The starting design was a 114-residue nanobody (VHH) directed against a bacterial Rap1a immunity protein domain-containing protein. It sat across two helical stretches of the target and the loop between them, using all three CDRs and part of its framework.

Target sequence: MKRILAAVVIIMACASNSGAEETFKTVSLSSYLESRDNGGASFELIKSFVNGVADGYSWANIDTEGTWGKQFFCPPEHLAVSRDDYLDILDEYIKRNKGWLADDTPIQPIMIKSLIDEFPCKR

Starting design: DVQLQESGGGLVQAGGSLRLSCAASGSSLYRYVVGWWRQAPGKEREFVARILTRDYIDLADSVKGRFTISIDSAENTLALQMNRLKPEDTAVYYCFASGRGPYWGQGTQVTVSS

A model of the two together, with the target as the first chain:
């Protein structure tokens, strides 16, 4: 938790380099893709952020199922989805859809769409 | 797979309004990035509006303040409300959904006379 928050703040502050008023911003689609292409320590921090987002959605999905009998996305029973699996799901969704997404789109709504697309719920 | 059908196009005077509708069948629109693109004669298809989530909406700069995009979940329809229309808004308007692949409607003609 601390490392993820510090990494996001540091990345945003360093990227700004303007001396003008700074506002906190989340990881955008373009920032994610640039960091993935560059690799290294900055990508490890952004990977951890993206995995935290996916973990949060997964725990919310379990809680809403238990509380209201509803899921946002429906993984197969007993399937363990790893942190690398979440990134693969995200990356495949981006590959198919980046022509239709704005570069400044936050990664969080893209992640939930990718999970819904990979694990659709039956009606 | 989702199938998309546009309606609501037509001829309108400059300054007027039109509401385009896109009925989706085969799958819920909520699964997709959905929106509207348009193509004027002799031009490439250009972005108009998109919805990623219910509350994350992008509009092209040329239509901000004039156009509104929305989804009716109960009817599984995507709408584009177009106000204060200008002759340069004349185009074929396409409903679009992207997920496992791109899905396009057949398009509906909007003509704005001066």
């Amino acid at each position: 938790m601390k490392r993820i928050l510090a990494a996001v703040v540091i990345i945003m502050a360093c990227a700004s380099n303007s001396g003008a008023e700074e506002t906190f911003k989340t990881v955008s689609l373009s920032s994610y893709l640039e960091s993935r292409d560059n690799g290294g320590a900055s990508f490890e921090l952004i990977k951890s952020f993206v995995n935290g987002v996916a973990d949060g959605y997964s725990w919310a999905n379990i809680d809403t199922e238990g509380t209201w009998g509803k899921q946002f996305f429906c993984p197969p029973e007993h399937l363990a989805v790893s942190r690398d699996d979440y990134l693969d799901i995200l990356d495949e969704y981006i590959k198919r859809n980046k022509g239709w997404l704005a570069d400044d789109t936050p990664i969080q709504p893209i992640m939930i769409k990718s999970l819904i697309d990979e694990f659709p719920c039956k009606r | 797979d989702v199938q998309l059908q546009e309606s609501g196009g037509g001829l309108v005077q400059a300054g007027g309004s039109l509401r385009l509708s896109c009925a989706a069948s085969g799958s819920s629109l909520y699964r997709y990035v959905v929106g509207w693109w348009r193509q004027a004669p002799g031009k490439e298809r250009e972005f108009v509006a998109r919805i990623l989530t219910r509350d994350y909406i992008d509009l092209a700069d040329s239509v901000k303040g004039r156009f509104t995009i929305s989804i009716d979940s109960a009817e599984n329809t995507l709408a584009l409300q177009m106000n204060r229309l200008k002759p340069e808004d004349t185009a074929v308007y396409y409903c679009f959904a992207s997920g496992r692949g791109p899905y396009w409607g057949q398009g509906t003609q909007v003509t704005v006379s001066s």

All structures and changes in binding reported here were predicted computationally, not measured. Residues are numbered sequentially along each chain, not by an antibody scheme.

The binder's Trp37, Arg50, Phe96, Ser98, Pro102 and Trp104 gathered around Trp100 in the target's loop. CDR2 extended over the target's Thr105, Pro106 and Pro109, CDR1 met its Lys113 and Ile116, and CDR3 reached its Arg96, Asn97, Asp117 and Glu118. In each round, a script mutated the best design so far, called the parent, and the variant was compared with it.

Round 1 tested Arg31→Ile in CDR1, where the arginine lay against the target's Ile116 and Pro120. The mutation was predicted to disfavor binding. The variant could not be placed reliably on the target, so its contacts were unknown. In this particular parent, the long side chain may have helped to steady the edge of the interface.

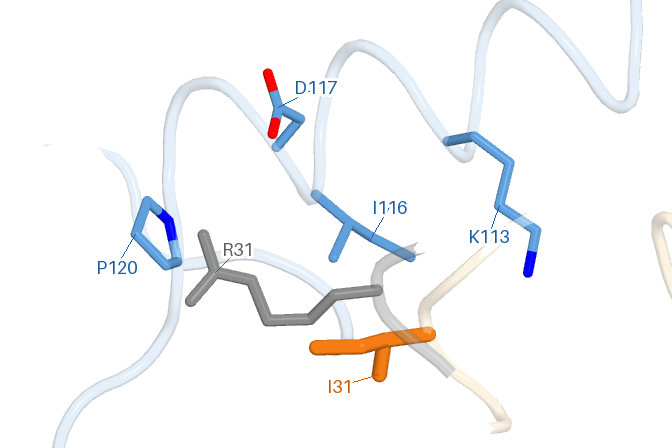
Arg31→Ile with target Lys113, Ile116, Asp117 and Pro120; close-ups show the old side chain in gray, the new one in orange and target residues in blue. In every panel, a dashed line is a polar contact in that particular model; some don't hold up in repeat predictions, and the text doesn't count them.

Round 2 introduced Arg100→Leu in CDR3. The binder's arginine formed salt bridges with the target's Asp117 and Glu118 and hydrogen-bonded to the Asp117 backbone, while lying near the like-charged target Arg96. The predicted advantage in binding went to the parent, and no dependable binding mode emerged. Leucine cannot pair with carboxylates, and that loss probably outweighed any relief from repulsion.

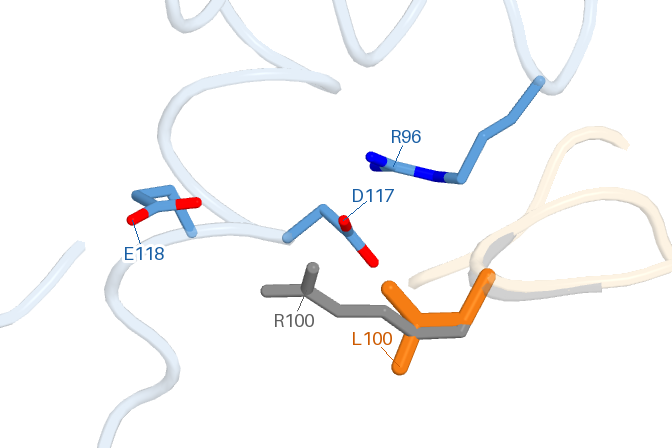
Arg100→Leu, laid onto the parent's pose, with target Arg96, Asp117 and Glu118.

Round 3 combined Tyr30→His + Tyr32→Glu in CDR1. Tyr30 rested on the target's Ile116 and hydrogen-bonded through its backbone to Lys113, which Tyr32 only grazed. The pair was expected to leave the binder less able to bind, and its placement was uncertain. Losing aromatic bulk may have unsettled CDR1, but the two effects could not be separated.

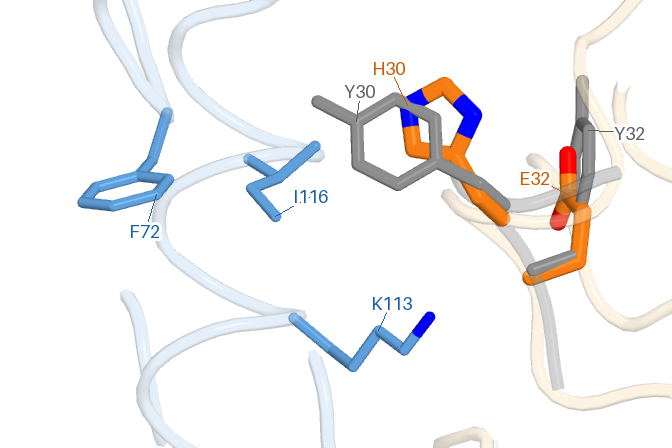
Tyr30→His + Tyr32→Glu with target Phe72, Lys113 and Ile116.

Round 4 paired Leu52→Ser + Arg100→Trp. Leu52, in CDR2, touched the target's Pro109 and made a backbone hydrogen bond to Lys113, while the binder's Arg100 engaged the acidic pair. Bearing both substitutions, the binder was predicted to bind much less strongly, with no well-defined orientation. Giving up a nonpolar contact and the salt bridges together plausibly weakened two separate parts of the interface.

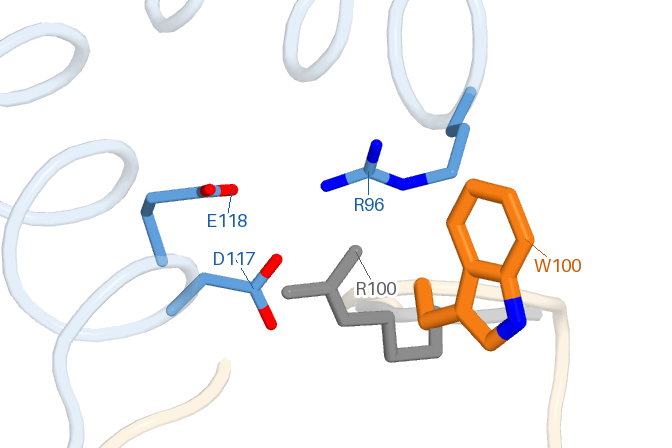
Arg100→Trp, laid onto the parent's pose, with target Arg96, Asp117 and Glu118.

Round 5 made Phe96→Leu in CDR3, replacing a ring that pressed against the target's Trp100. The change was computed to disfavor binding, and the complex was too uncertain to inspect. Leucine is still hydrophobic, so the result suggested that the size or flat face of phenylalanine mattered beside the indole.

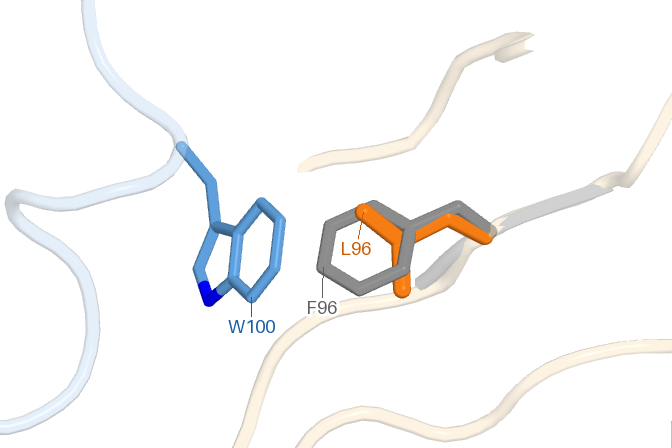
Phe96→Leu, laid onto the parent's pose, with target Trp100.

Round 6 tested Phe96→Leu + Pro102→Leu, altering two CDR3 residues that contacted the target's Trp100. The modelled binding comparison favored the parent, and the variant had no settled position. The second leucine evidently did not compensate for the first, although its own effect remained unclear.

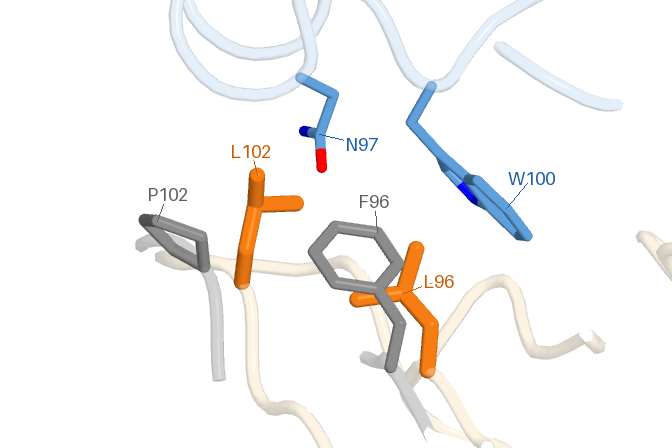
Phe96→Leu + Pro102→Leu with target Asn97 and Trp100.

Round 7 introduced Arg50→Lys in CDR2. The arginine ran along the target's Trp100, Leu101 and Ala102 and hydrogen-bonded to the backbone of that tryptophan. The variant was predicted to be less able to bind, and no trustworthy complex was obtained. Because lysine keeps the charge, the reach and planar hydrogen-bonding group of arginine were the likelier requirements.

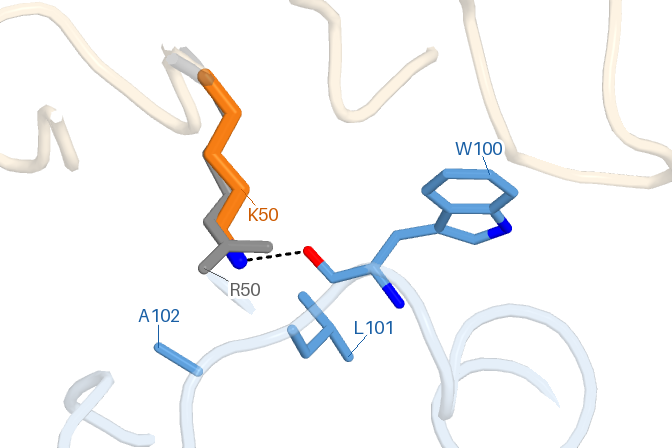
Arg50→Lys with target Trp100, Leu101 and Ala102.

Round 8 combined Val33→Leu + Ser98→Gly. Val33, in CDR1, touched the target's Leu101, and Ser98, in CDR3, lay against the target's Trp100 and hydrogen-bonded to both it and Asn97. With these substitutions, the binder was predicted to bind much more strongly, and the variant became the parent. Leu33 reached the target's Trp100 as well as Leu101, whereas Gly98 only brushed Asn97. The binder's Leu52 also gained contacts with the target's Leu101, Ile110 and Lys113. A longer nonpolar side chain and the room left by glycine may have allowed closer seating, though neither mutation could be credited alone.

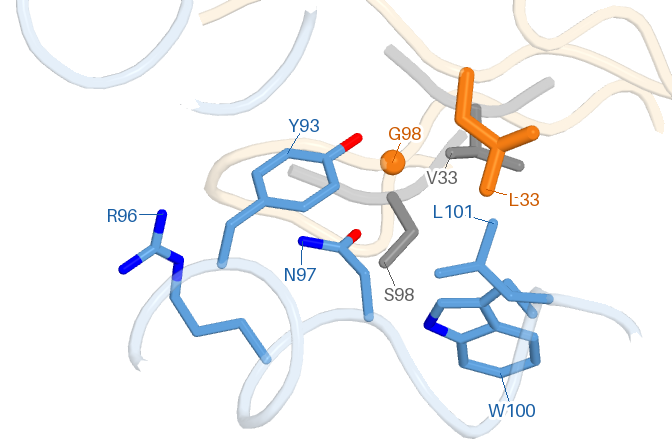
Val33→Leu + Ser98→Gly with target Tyr93, Arg96, Asn97, Trp100 and Leu101.

Round 9 applied Arg31→Ile to the new parent, whose arginine still lay against the target's Ile116 and Pro120. This time the mutation was predicted to favor binding, and it was carried forward. Ile31 made only glancing contact with the target's Lys113, Ile116 and Pro120, but the neighboring Tyr30 gained a hydrogen bond to the backbone of the target's Phe72. The benefit may therefore have been indirect. The contrast with round 1 indicated that the effect depended on the changes at binder positions 33 and 98.

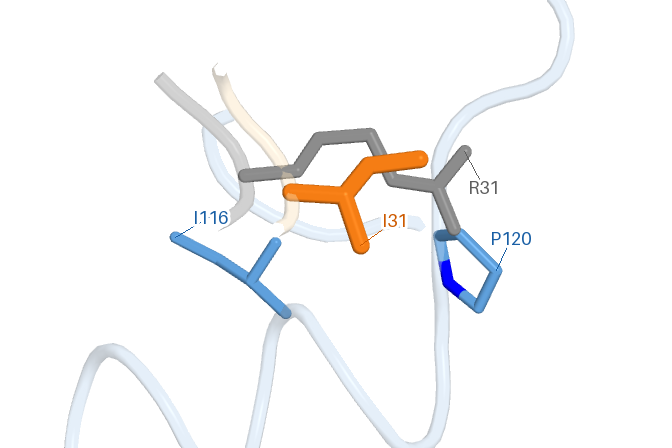
Arg31→Ile with target Ile116 and Pro120.

Round 10 tested Thr53→Leu in CDR2, where the threonine sat against the target's Pro109. In predicted binding, the parent held a large advantage. Leu53 kept that contact and added the target's Lys113, but the binder's Tyr30 lost its hydrogen bond to target Phe72 and its Tyr56 lost contact with target Thr105. The bulkier side chain probably pushed the binder out of register.

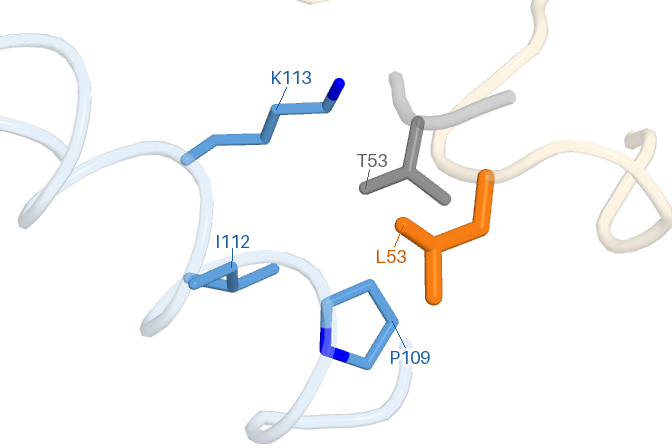
Thr53→Leu with target Pro109, Ile112 and Lys113.

Round 11 made Asp58→Glu in CDR2, at a position with no persistent target contact. The variant was expected to be less able to bind. Glu58 hydrogen-bonded to the target's Thr105 but approached its Asp104, and the binder's Arg100 lost close packing with target Arg96 and Asp117. Extending one negative charge toward another may have cost more than the hydrogen bond returned.

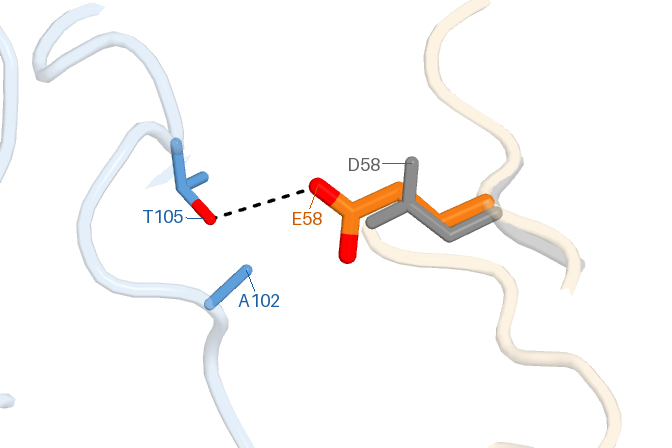
Asp58→Glu with target Ala102 and Thr105.

Round 12 paired Tyr30→Ser + Asp58→Glu. Tyr30 contacted the target's Phe72, Lys113 and Ile116, while Asp58 stood clear of the target. Carrying both, the binder was predicted to bind far less strongly. Ser30 kept only the backbone hydrogen bond to target Lys113, Glu58 skimmed target Thr105, and the binder's Leu52 lost its packing with target Ile110 and Lys113. The interface appeared to loosen at both CDR1 and CDR2.

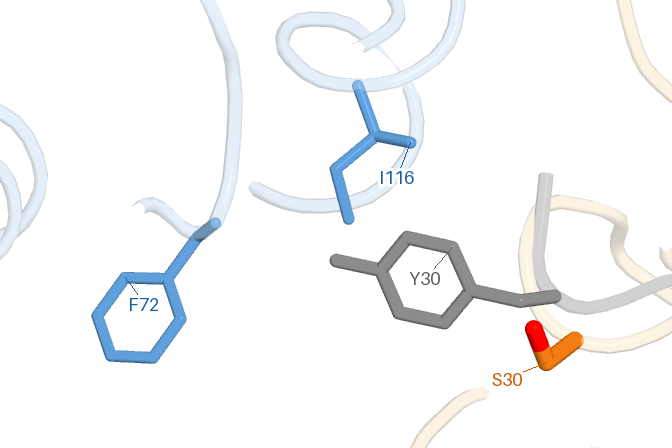
Tyr30→Ser with target Phe72 and Ile116.

Round 13 examined Tyr30→Ser alone, removing the ring that lay on the target's Ile116 and the hydroxyl that reached the Phe72 backbone. The mutation was predicted to disfavor binding, though less severely than the preceding pair. Only the backbone hydrogen bond to target Lys113 survived. Serine also carries a hydroxyl, but it was presumably too short to bridge the gap or cover the isoleucine.

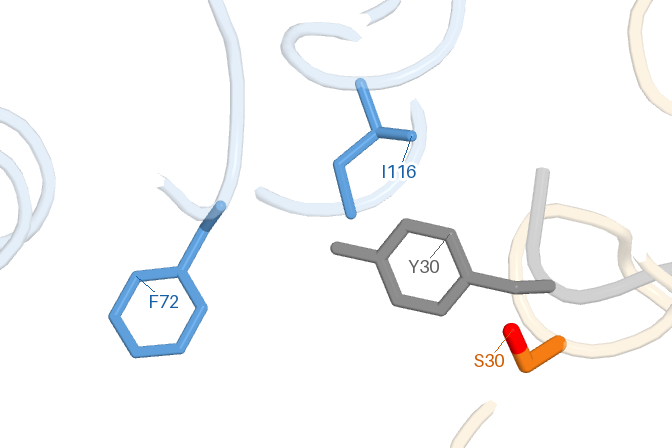
Tyr30→Ser with target Phe72 and Ile116.

Round 14 introduced Pro102→Phe in CDR3, where the proline abutted the target's Trp100. The computed binding comparison went heavily to the parent, and the variant could not be positioned with confidence. A larger residue may have crowded the tryptophan, or CDR3 may have relied on the rigidity of proline. Either would also be consistent with round 6.

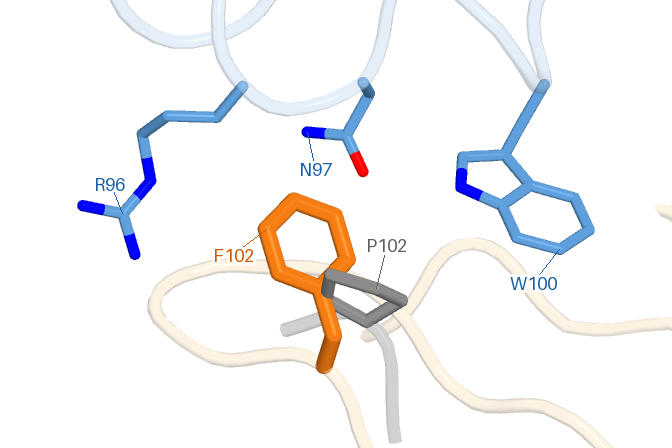
Pro102→Phe with target Arg96, Asn97 and Trp100.

Round 15 tested Arg100→Glu, reversing the charge of the binder residue that lay alongside the target's Arg96 and paired with its Asp117 and Glu118. The variant was predicted to be much less able to bind, and its binding mode was unresolved. Glutamate might have complemented Arg96, but it would have faced the acidic pair. Together with rounds 2 and 4, this suggested that the site called for a positive charge.

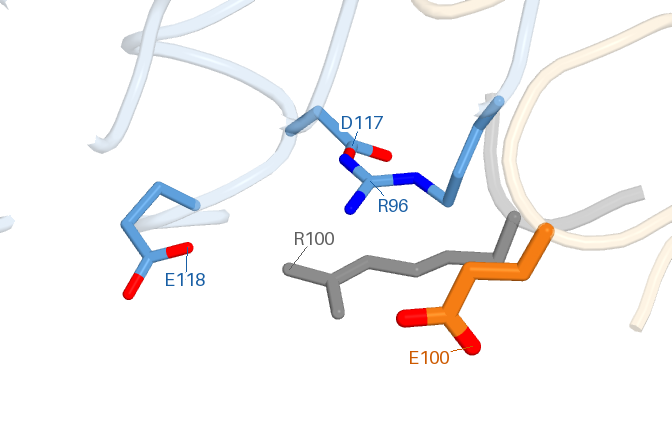
Arg100→Glu with target Arg96, Asp117 and Glu118.

Round 16 combined Arg54→Pro + Asp58→Glu, at two CDR2 positions lacking steady contact with the target. With this pair, the binder was expected to bind less strongly. Pro54 made no lasting contact, and Glu58 again neared the target's Asp104. The binder's Arg100 gained a hydrogen bond to the backbone of target Asp117 but lost its salt bridge with Glu118 and its packing with Arg96. The outcome resembled that of Asp58→Glu alone, so no clear role could be assigned to the proline.

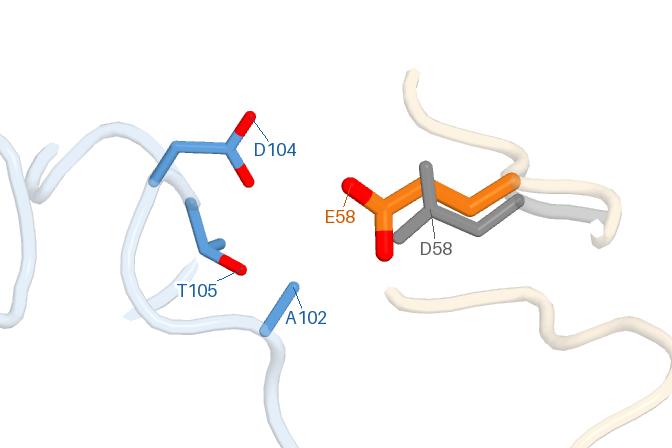
Asp58→Glu with target Ala102, Asp104 and Thr105.

Round 17 made Tyr32→Val in CDR1, where the tyrosine was in only marginal contact with the target's Lys113. The mutation was predicted to disfavor binding strongly, and no reliable placement was found. The contacts did not explain so large an effect. The ring, also removed in round 3, may have supported the shape of the binder's own loops.

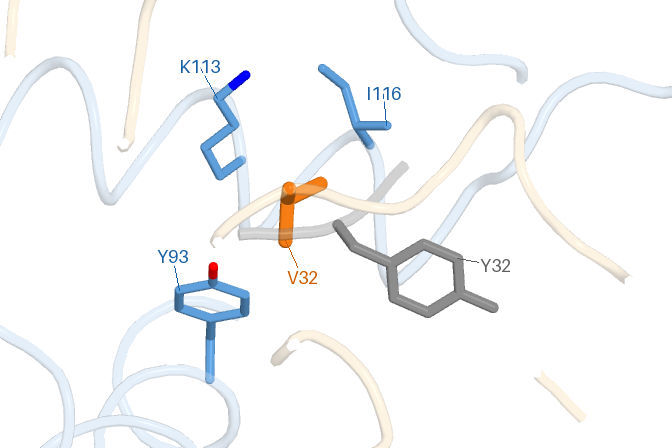
Tyr32→Val with target Tyr93, Lys113 and Ile116.

Round 18 paired Asp58→Glu + Gly98→Ser. Asp58 had no stable target contact, and Gly98 lightly touched the target's Asn97. Predicted binding favored the parent by a wide margin. Ser98 recovered its hydrogen bonds to the target's Asn97 and Trp100, and Glu58 lay near target Asp104. However, the binder's Arg50 lost contact with target Leu101, and its Arg100 shifted as in round 16. The decline exceeded that from Asp58→Glu alone, suggesting that glycine suited position 98 better than serine despite the serine's hydrogen bonds.

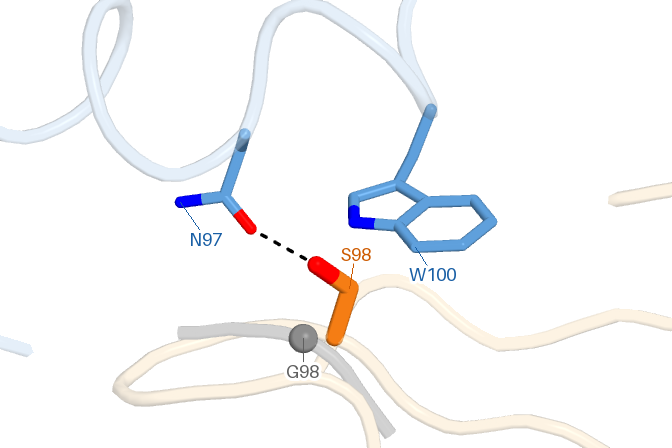
Gly98→Ser with target Asn97 and Trp100.

The best design overall was the round 9 variant, carrying Arg31→Ile + Val33→Leu + Ser98→Gly. It was predicted to bind far better than the starting design, although confidence in its modelled interface was only moderate.

Final design: DVQLQESGGGLVQAGGSLRLSCAASGSSLYIYLVGWWRQAPGKEREFVARILTRDYIDLADSVKGRFTISIDSAENTLALQMNRLKPEDTAVYYCFAGGRGPYWGQGTQVTVSS

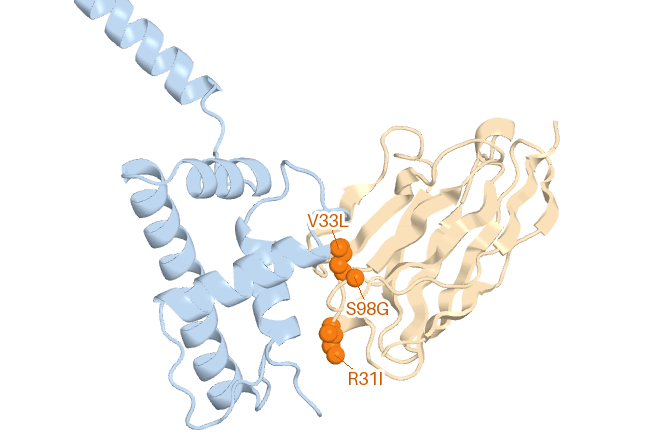
The whole final complex, with the target in pale blue, the binder in pale orange and side chains that differ from the start as orange spheres.

Taken together, the predictions favored a binder that enclosed the target's Trp100 and Leu101 in a closely fitted, mainly nonpolar surface. The binder's Phe96 and compact Pro102 lined the tryptophan, as did the untested framework residues Trp37 and Trp104. Leu33 and Gly98 were favored as a pair, and position 50 preferred arginine to lysine against the target's loop backbone. Around this core, the preferred design placed Leu52 and a small Thr53 over the target's Pro109, Tyr30 between its Phe72 and Ile116, and a positive Arg100 against its Asp117 and Glu118. Isoleucine at binder position 31 was favored only once Leu33 and Gly98 were present.

The predictions argued against adding bulk at binder positions 53 and 102, trimming the aromatic rings at 30, 32 and 96, and removing or reversing the charge at 100. They also disfavored lengthening the acidic side chain at binder position 58 toward the target's Asp104. An added contact or hydrogen bond was not enough when it came at the expense of the fit elsewhere.